# Design review: a minibinder against UPF0102 protein DXB54_11040

The starting design was a helical minibinder of 83 residues, modelled with its third helix lying against a helix and neighbouring loops of the target, UPF0102 protein DXB54_11040 from Eubacteriales. All structures and binding outcomes described here were computed rather than measured.

Target sequence: MDNKRTIGREKEQIAAEYLCGKGYEILERNFNCRLGEIDIIAREKESNTLVFCEVKYRSSLHYGDPLEAVTPEKIRHICRAAGYYYTYKCGGKQQPCRFDCIAVYGDGSIRHVKDAFGYR

Starting binder sequence: SKEKEKKKAKKQLKKVIKKAKNGKELVKKAVKLLKKLKKNGEADEEVLIYLIFLLYQHLVGDEEVSKFFSENLEDFIKEFLSQ

The two are predicted to dock like this:
């Protein structure tokens, strides 16, 4: 079995479990549309905020900011897909939105950056 | 290029939204600008979706205008994409 595939599935499962434990509801995993892709779409129950999450895997103990690994091109693709989801999958329902980044480390630890970037 | 034109179109729409003081006039001005951009070949579905997202985020707390916009959204998208 390819180690990359196993790590990829494991990181998203770890991130999803983390979010559930923090009071989020998972709405979609691996959302894909003609405009882009989003790793996890969730709702922060306390605030009723629609959250679009990028999940990153870090294989070593780096102290770098998780945001430094999210390229402008990747941000554009995430934003396009979020707009698509909001327009066609949410029925145009007014609700606050946020873009987060979740870094999953090799030891299973998590760094969760809320409001990591803005819609663009 | 088309990407440069779409970025410029998004920037123009964002300016209209930021300047607006209330919901119905905001929606009217933004839709009018979007239709002009579409006619000029400067806006497509991506630009439409960008506008819809920004409008809903800007209209947070204006329930009546948000409902009005939502009730007409499907027809607006259909009209826009058919041109």
């Amino acid at each position: 079995m390819d180690n990359k595939r196993t790590i990829g599935r494991e990181k998203e499962q770890i991130a999803a479990e983390y979010l559930c434990g923090k009071g989020y509801e998972i709405l979609e995993r691996n959302f894909n549309c003609r405009l882009g892709e989003i790793d996890i779409i969730a709702r922060e129950k306390e605030s009723n905020t629609l959250v679009f999450c990028e999940v990153k895997y870090r294989s070593s103990l780096h102290y770098g900011d998780p945001l430094e690994a999210v390229t402008p091109e990747k941000i554009r693709h995430i934003c396009r897909a979020a707009g698509y989801y909001y327009t066609y999958k949410c029925g145009g329902k007014q609700q606050p939105c946020r873009f987060d980044c979740i870094a999953v480390y090799g030891d299973g630890s998590i760094r969760h950056v809320k409001d990591a970037f803005g819609y663009r | 290029s088309k990407e440069k034109e779409k970025k410029k179109a998004k920037k123009q729409l964002k300016k209209v939204i930021k300047k607006a003081k209330n919901g119905k006039e905001l929606v009217k001005k933004a839709v009018k600008l979007l239709k002009k951009l579409k006619k000029n070949g400067e806006a497509d579905e991506e630009v439409l979706i960008y506008l819809i997202f920004l409008l809903y985020q800007h209209l947070v707390g204006d329930e009546e205008v948000s409902k009005f916009f939502s009730e007409n959204l499907e027809d607006f998208i259909k009209e826009f994409l058919s041109q």

At the beginning of binder helix 3, E45 and E46 formed salt bridges with target R34 and R80, respectively. Binder I49, I52 and F53 covered the target helix from G83 to Y88, while Y50, F53 and L54 met target Y119. Farther along, binder Y56, Q57, L59 and V60 engaged the target stretch from G92 to C97. Helices 1 and 4 added contacts at the edges.

## 1. F53H

The first candidate, F53H, was predicted to weaken binding greatly relative to the starting design. Binder F53 had nestled among target Y86, C97, F99 and Y119, and with histidine there the complex could not be modelled reliably. A smaller, more polar ring probably suited this largely hydrophobic pocket poorly. The starting design remained the running best.

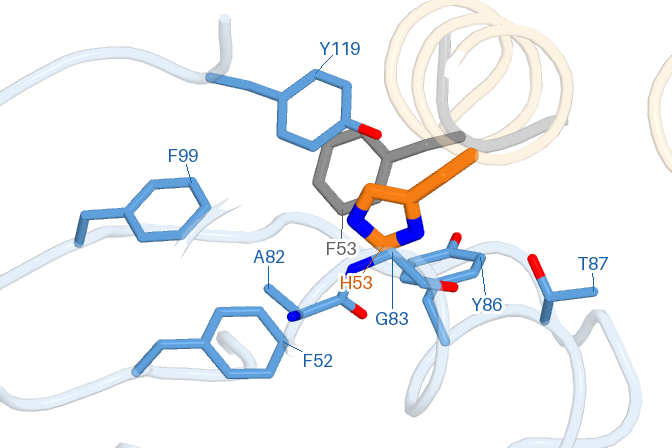
F53H laid onto the earlier design's pose, with the old side chain gray, the new one orange, and target residues including Y86, F99 and Y119 blue. Each close-up shows one of several predicted models, with close polar atoms joined by dashes; the text counts only contacts that most of the models share.

## 2. Y56F

With Y56F, binding was expected to be severely compromised. Binder Y56 had rested against target Y86, G92 and Q94, hydrogen bonding to the backbone of G92 and, through its own backbone, to Q94. Phenylalanine kept the ring but lacked the hydroxyl, which may have mattered beside this polar loop. The variant had no dependable pose, however, so the size of the loss went unexplained. The substitution was dropped.

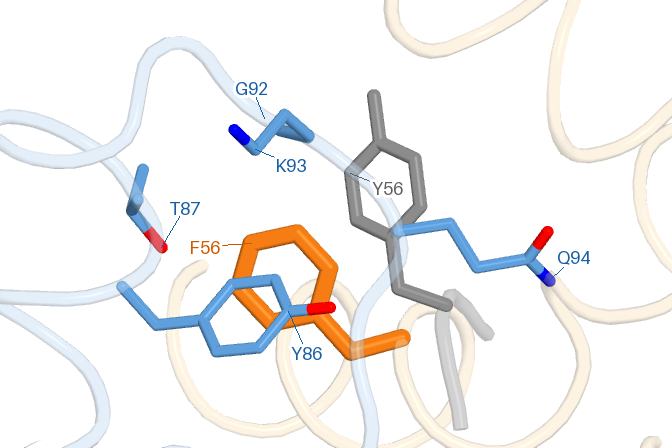
Y56F overlaid on the earlier pose, beside target Y86, G92 and Q94.

## 3. F53Y

Against the target, F53Y performed far worse than the running best in the predictions. It added a hydroxyl to the ring that had sat among target Y86, C97, F99 and Y119, and no convincing binding mode emerged. Together with the histidine result, this suggested a pocket with little tolerance for polar groups, which are costly to bury without a partner. Binder F53 stayed.

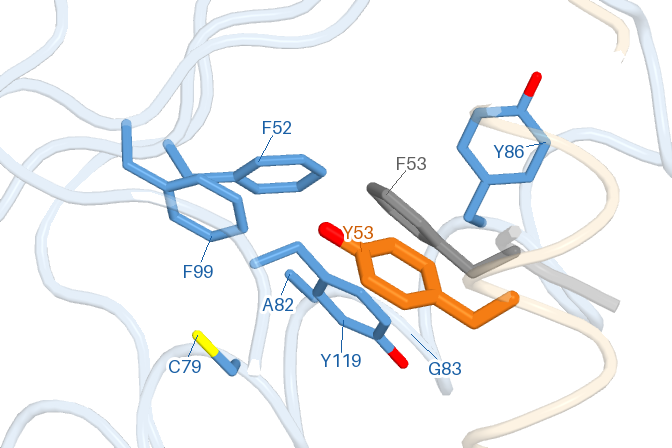
F53Y placed on the earlier pose, among target A82, G83, Y86, F99 and Y119.

## 4. Q57Y

The Q57Y variant was predicted to bind much more weakly and was set aside. Binder Q57 had touched target C97 and formed hydrogen bonds with Y86 and the backbone of Q95 and C97. A glutamine amide can donate and accept hydrogen bonds within a small space. The bulkier, stiffer tyrosine probably could not reproduce that arrangement, although its placement was too uncertain to confirm this.

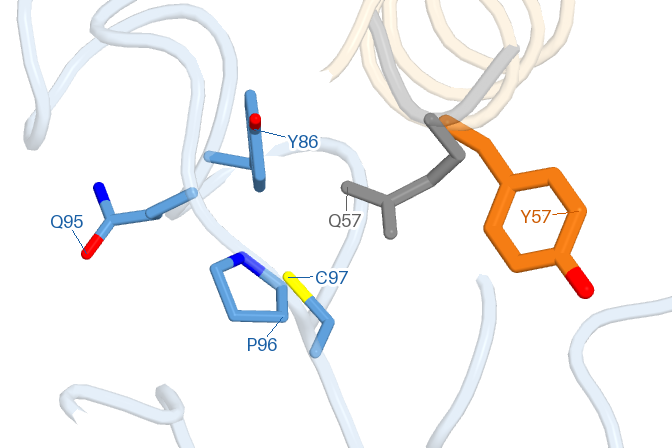
Q57Y superimposed on the earlier pose, with target Y86, Q95, P96 and C97.

## 5. Q12K/V60F

Next came Q12K/V60F, which improved predicted binding. Binder V60, in the loop after helix 3, had reached only target Q94, whereas F60 extended across Q94, Q95 and P96. Binder position 12, in helix 1, had no lasting contact with the target before or after.

Elsewhere, target R76 gained a salt bridge with binder E46 and a contact with K2, but also came near the like charge of K6. Binder E3 lost its salt bridge to target R80, and Y56 lost its hydrogen bond to target G92 and its packing against Q94. Broader coverage of the target loop was a plausible source of the gain, but neither substitution was tested alone. Both were carried forward in the new running best.

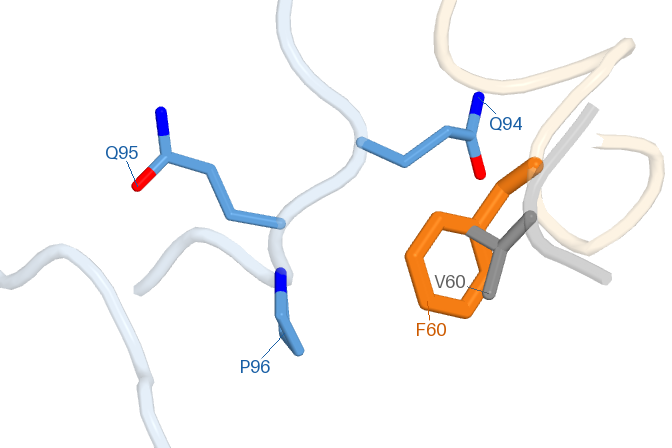
V60F beside target Q94, Q95 and P96.

## 6. F53Y/F80L

With F53Y/F80L, binding was expected to fall far below that of the new running best. Binder F53 had contacted target Y86, C97 and Y119, while binder F80, in helix 4, only grazed target Y88. The variant could not be placed with confidence. Since F53Y alone had behaved similarly, its hydroxyl was the likelier cause, and the effect of F80L remained unknown. Neither was kept.

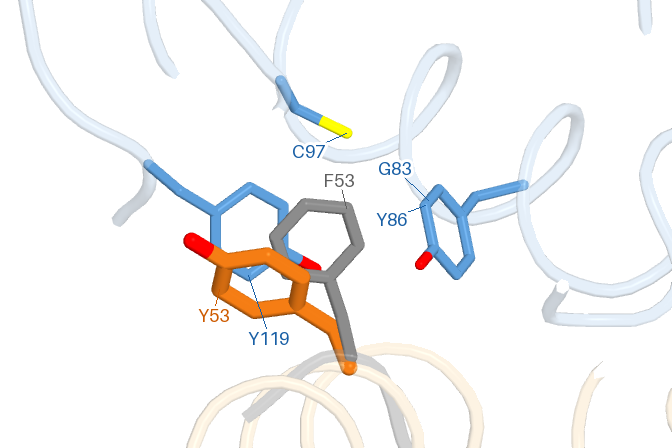
F53Y laid onto the earlier pose, near target G83, Y86, C97 and Y119.

## 7. E46Y

The E46Y candidate performed much worse than the running best in the calculations and was discarded. Binder E46 had formed salt bridges with target R76 and R80 while lying against the latter. No trustworthy pose was found with tyrosine. Removing the negative charge probably left these arginines without a favorable partner, in a region where the binder also carried lysines.

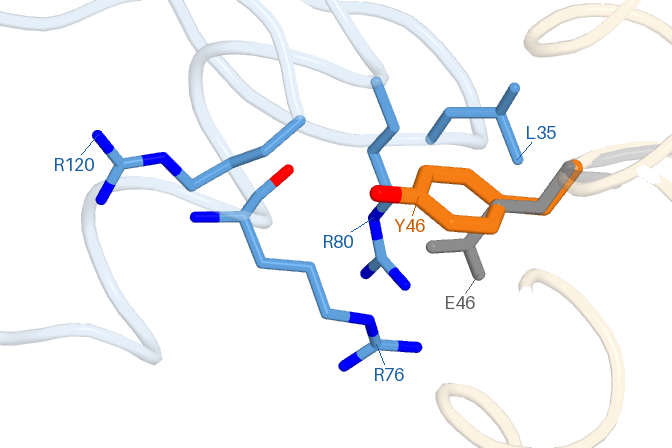
E46Y overlaid on the earlier pose, with target L35, R76, R80 and R120.

## 8. L59Q/E63D

The L59Q/E63D variant was predicted to bind far less well. Binder L59 and E63 had each brushed target Q94, and neither replacement held a steady contact. Target R76 lost its contacts with binder K2, K6 and E46, including the salt bridge. In exchange, binder E3 paired with target R80, I49 met target T87, and F53 met target A82.

These changes did not clearly explain so large a loss. Replacing a hydrophobic leucine and introducing aspartate, a poor helix former, may have disturbed the turn between binder helices 3 and 4. The pair was not retained.

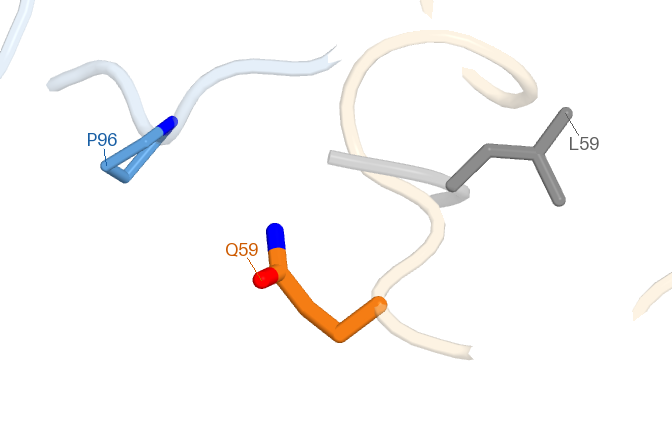
L59Q near target P96, with the old binder laid onto the new pose.

## 9. K2W

K2W left predicted binding about where it was. Tryptophan leaned on target R76 much as lysine had, and binder K6 no longer sat close to that arginine's like charge. An aromatic ring can pair well with arginine, but no net benefit appeared, suggesting that this tip of helix 1 was peripheral. The running best kept K2.

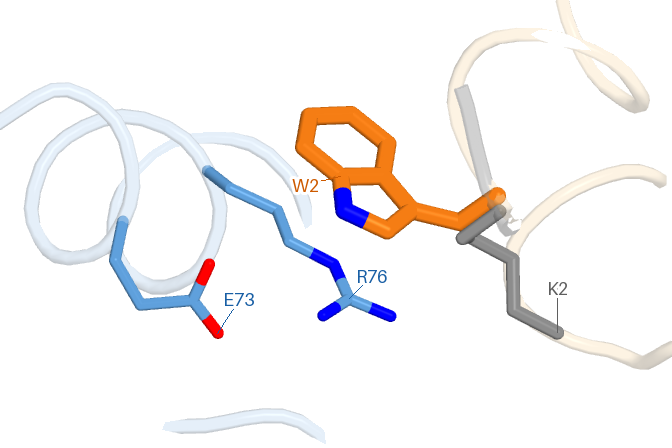
K2W alongside target E73 and R76.

## 10. I52R/E63D

With I52R/E63D, predicted binding suffered heavily. Binder I52 had lain against target T87, while E63 made only glancing contact with target Q94. The modelled complex was too uncertain to reveal new contacts. A long, charged arginine may have fitted badly where a compact hydrophobic group had been. However, E63D had also been part of candidate 8 and was never tested alone, so either substitution could have contributed. Both were dropped.

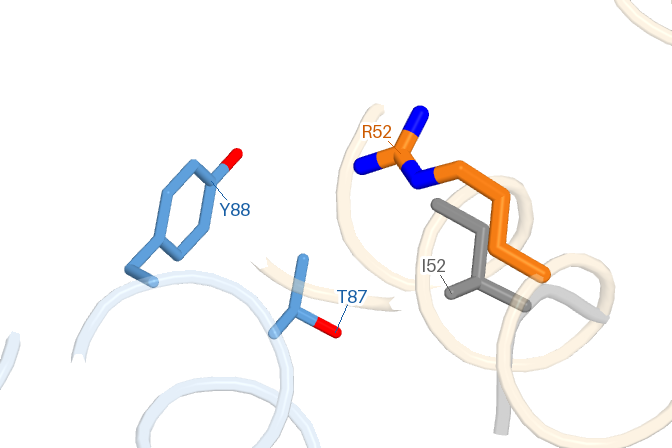
I52R placed on the earlier pose, next to target T87 and Y88.

## 11. I77L

Against the target, I77L outperformed the running best in the predictions. This binder residue in helix 4 touched target T87 and Y88 both before and after, so the contacts alone did not explain the gain. Leucine branches farther from the backbone and generally favors helices more than isoleucine, which may have eased packing or steadied the helix. I77L joined Q12K/V60F in the running best.

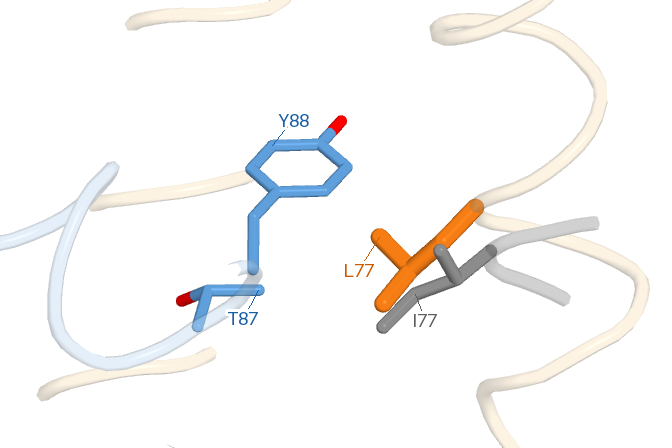
I77L against target T87 and Y88.

## 12. F60L

The F60L variant was predicted to bind better and became the running best. Leucine preserved the binder loop's contacts with target Q94, Q95 and P96, and binder K6 gained a hydrogen bond to the backbone of target R120. An aromatic ring was apparently unnecessary here. Leucine may have offered more reach than the original valine while fitting more easily than phenylalanine.

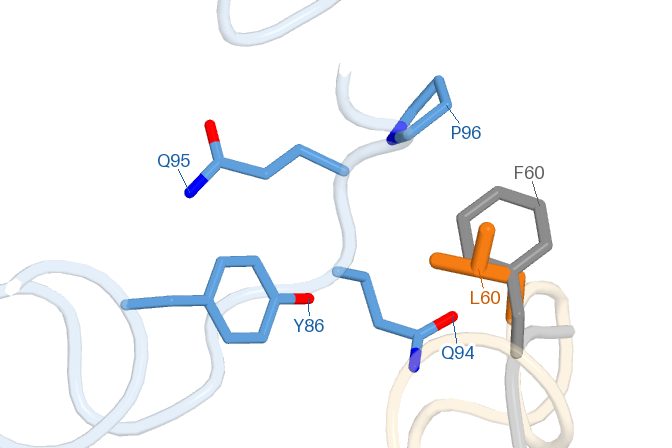
F60L with target Y86, Q94, Q95 and P96.

## 13. Y56Q

The next candidate, Y56Q, weakened predicted binding. Binder Y56 had been resting on target Y86 and G92. Glutamine kept the Y86 contact and traded packing on G92 for a hydrogen bond to its backbone, while binder S66 lost its hydrogen bond to target Q94. Read alongside Y56F, this suggested that neither a ring nor a polar tip alone could replace tyrosine, which offers both. Y56 was retained.

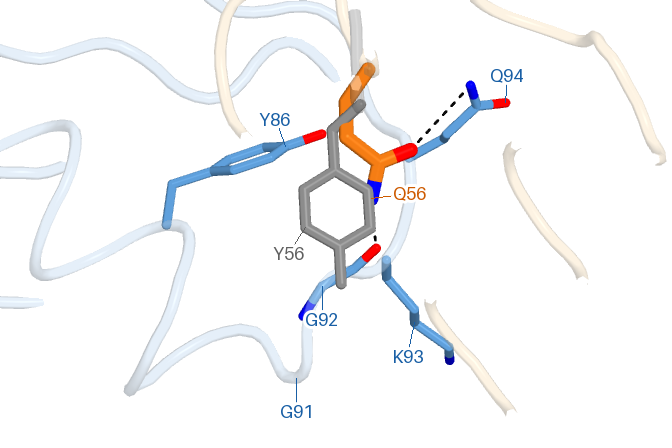
Y56Q beside target Y86 and the loop from G91 to Q94.

## 14. I49W

With I49W, binding was expected to deteriorate sharply. Binder I49 had fitted against target G83 and Y88, and the variant yielded no reliable pose. Because glycine has no side chain, it lets a partner helix approach closely. Tryptophan was probably too large for the space isoleucine had occupied there. The running best was unchanged.

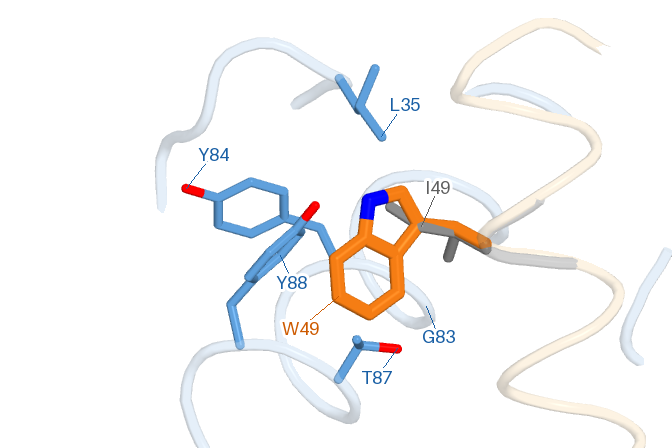
I49W superimposed on the earlier pose, among target L35, G83, Y84, T87 and Y88.

## 15. K6Q/I49W

K6Q/I49W fared far worse than the running best in the calculations. Binder K6 had hydrogen bonded to the backbone of target R120 while sitting near the positive charge of R76. Glutamine removed the binder's charge at that spot, but tryptophan again replaced the isoleucine facing target G83 and Y88, and the binding mode was again uncertain. I49W alone had been enough for a large loss, and K6Q did not rescue it. Neither was adopted.

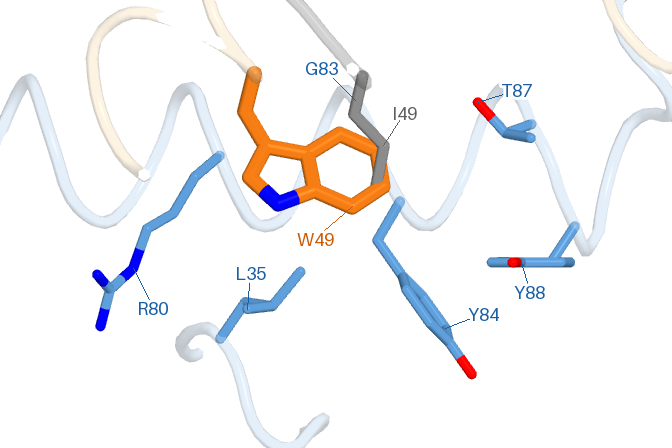
I49W with target L35, R80, G83, Y84, T87 and Y88.

## 16. F53Y/L77M

The F53Y/L77M variant was predicted to bind much worse, and the binder shifted on the target. Binder position 53 left target Y86, C97 and Y119 for F99 and F117, forming a hydrogen bond to the backbone of F99. Position 77 moved from target T87 and Y88 to R76. Binder Q57 gained a hydrogen bond to the backbone of target C97, but Y50, I52 and L54 lost their respective contacts with target R120, T87 and Y119.

The shift was consistent with the original pocket disfavoring a hydroxyl, though the part played by L77M could not be separated. The candidate was not kept.

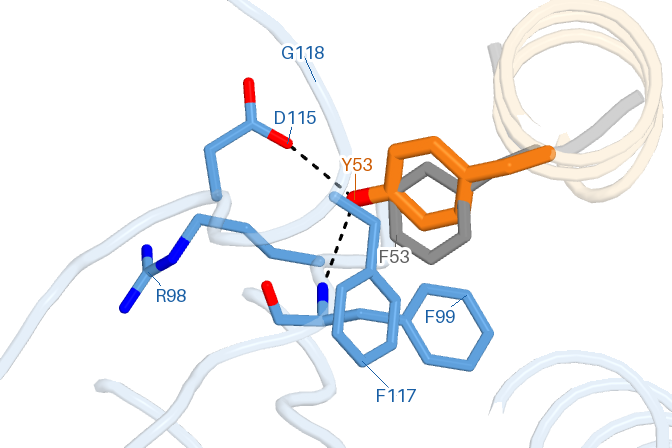
F53Y near target R98, F99 and F117, with the old binder laid onto the new pose.

## The resulting design and what the predictions favored

The best design overall was candidate 12, which carried Q12K/V60L/I77L relative to the start. It was predicted to bind far better than the starting design, and its interface was modelled with confidence.

Final binder sequence: SKEKEKKKAKKKLKKVIKKAKNGKELVKKAVKLLKKLKKNGEADEEVLIYLIFLLYQHLLGDEEVSKFFSENLEDFLKEFLSQ

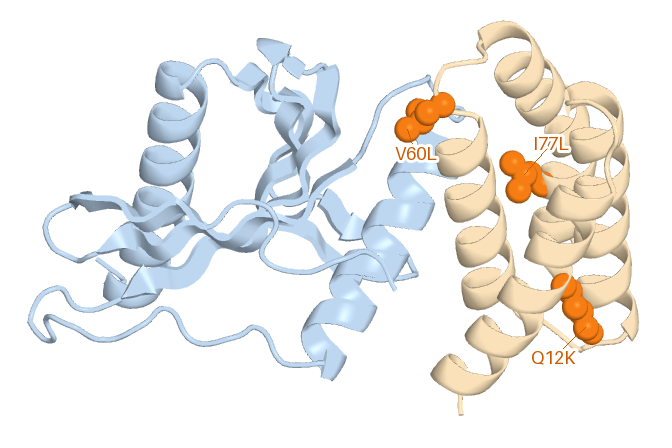
The whole final complex, with the target pale blue, the binder pale orange, and the side chains that differ from the start shown as orange spheres.

The predictions favored a closely fitted hydrophobic face on binder helix 3. This meant phenylalanine at 53 against target Y86, C97 and Y119, and compact isoleucines at 49 and 52 against target G83, T87 and Y88. Binder Y50 and L54 also covered target Y119 but were never varied. At the target's basic edge, a negative charge was favored at binder 46, facing R76 and R80, with the untested E45 pairing with target R34.

Near the target loop, the preferred binder residues were tyrosine at 56 and leucine at 60. Glutamine was favored over tyrosine at 57, although it was not among the final design's contacts. On binder helix 4, leucine at 77 suited target T87 and Y88 better than isoleucine.

The predictions argued against polar rings at binder 53, tryptophan's bulk at 49, and loss of the charge at 46 or of either the ring or the hydroxyl at 56. I52R, L59Q and E63D also warranted caution, though they were seen only in pairs. Overall, the predictions favored preserving the central helix and refining its margins with modest hydrophobic substitutions.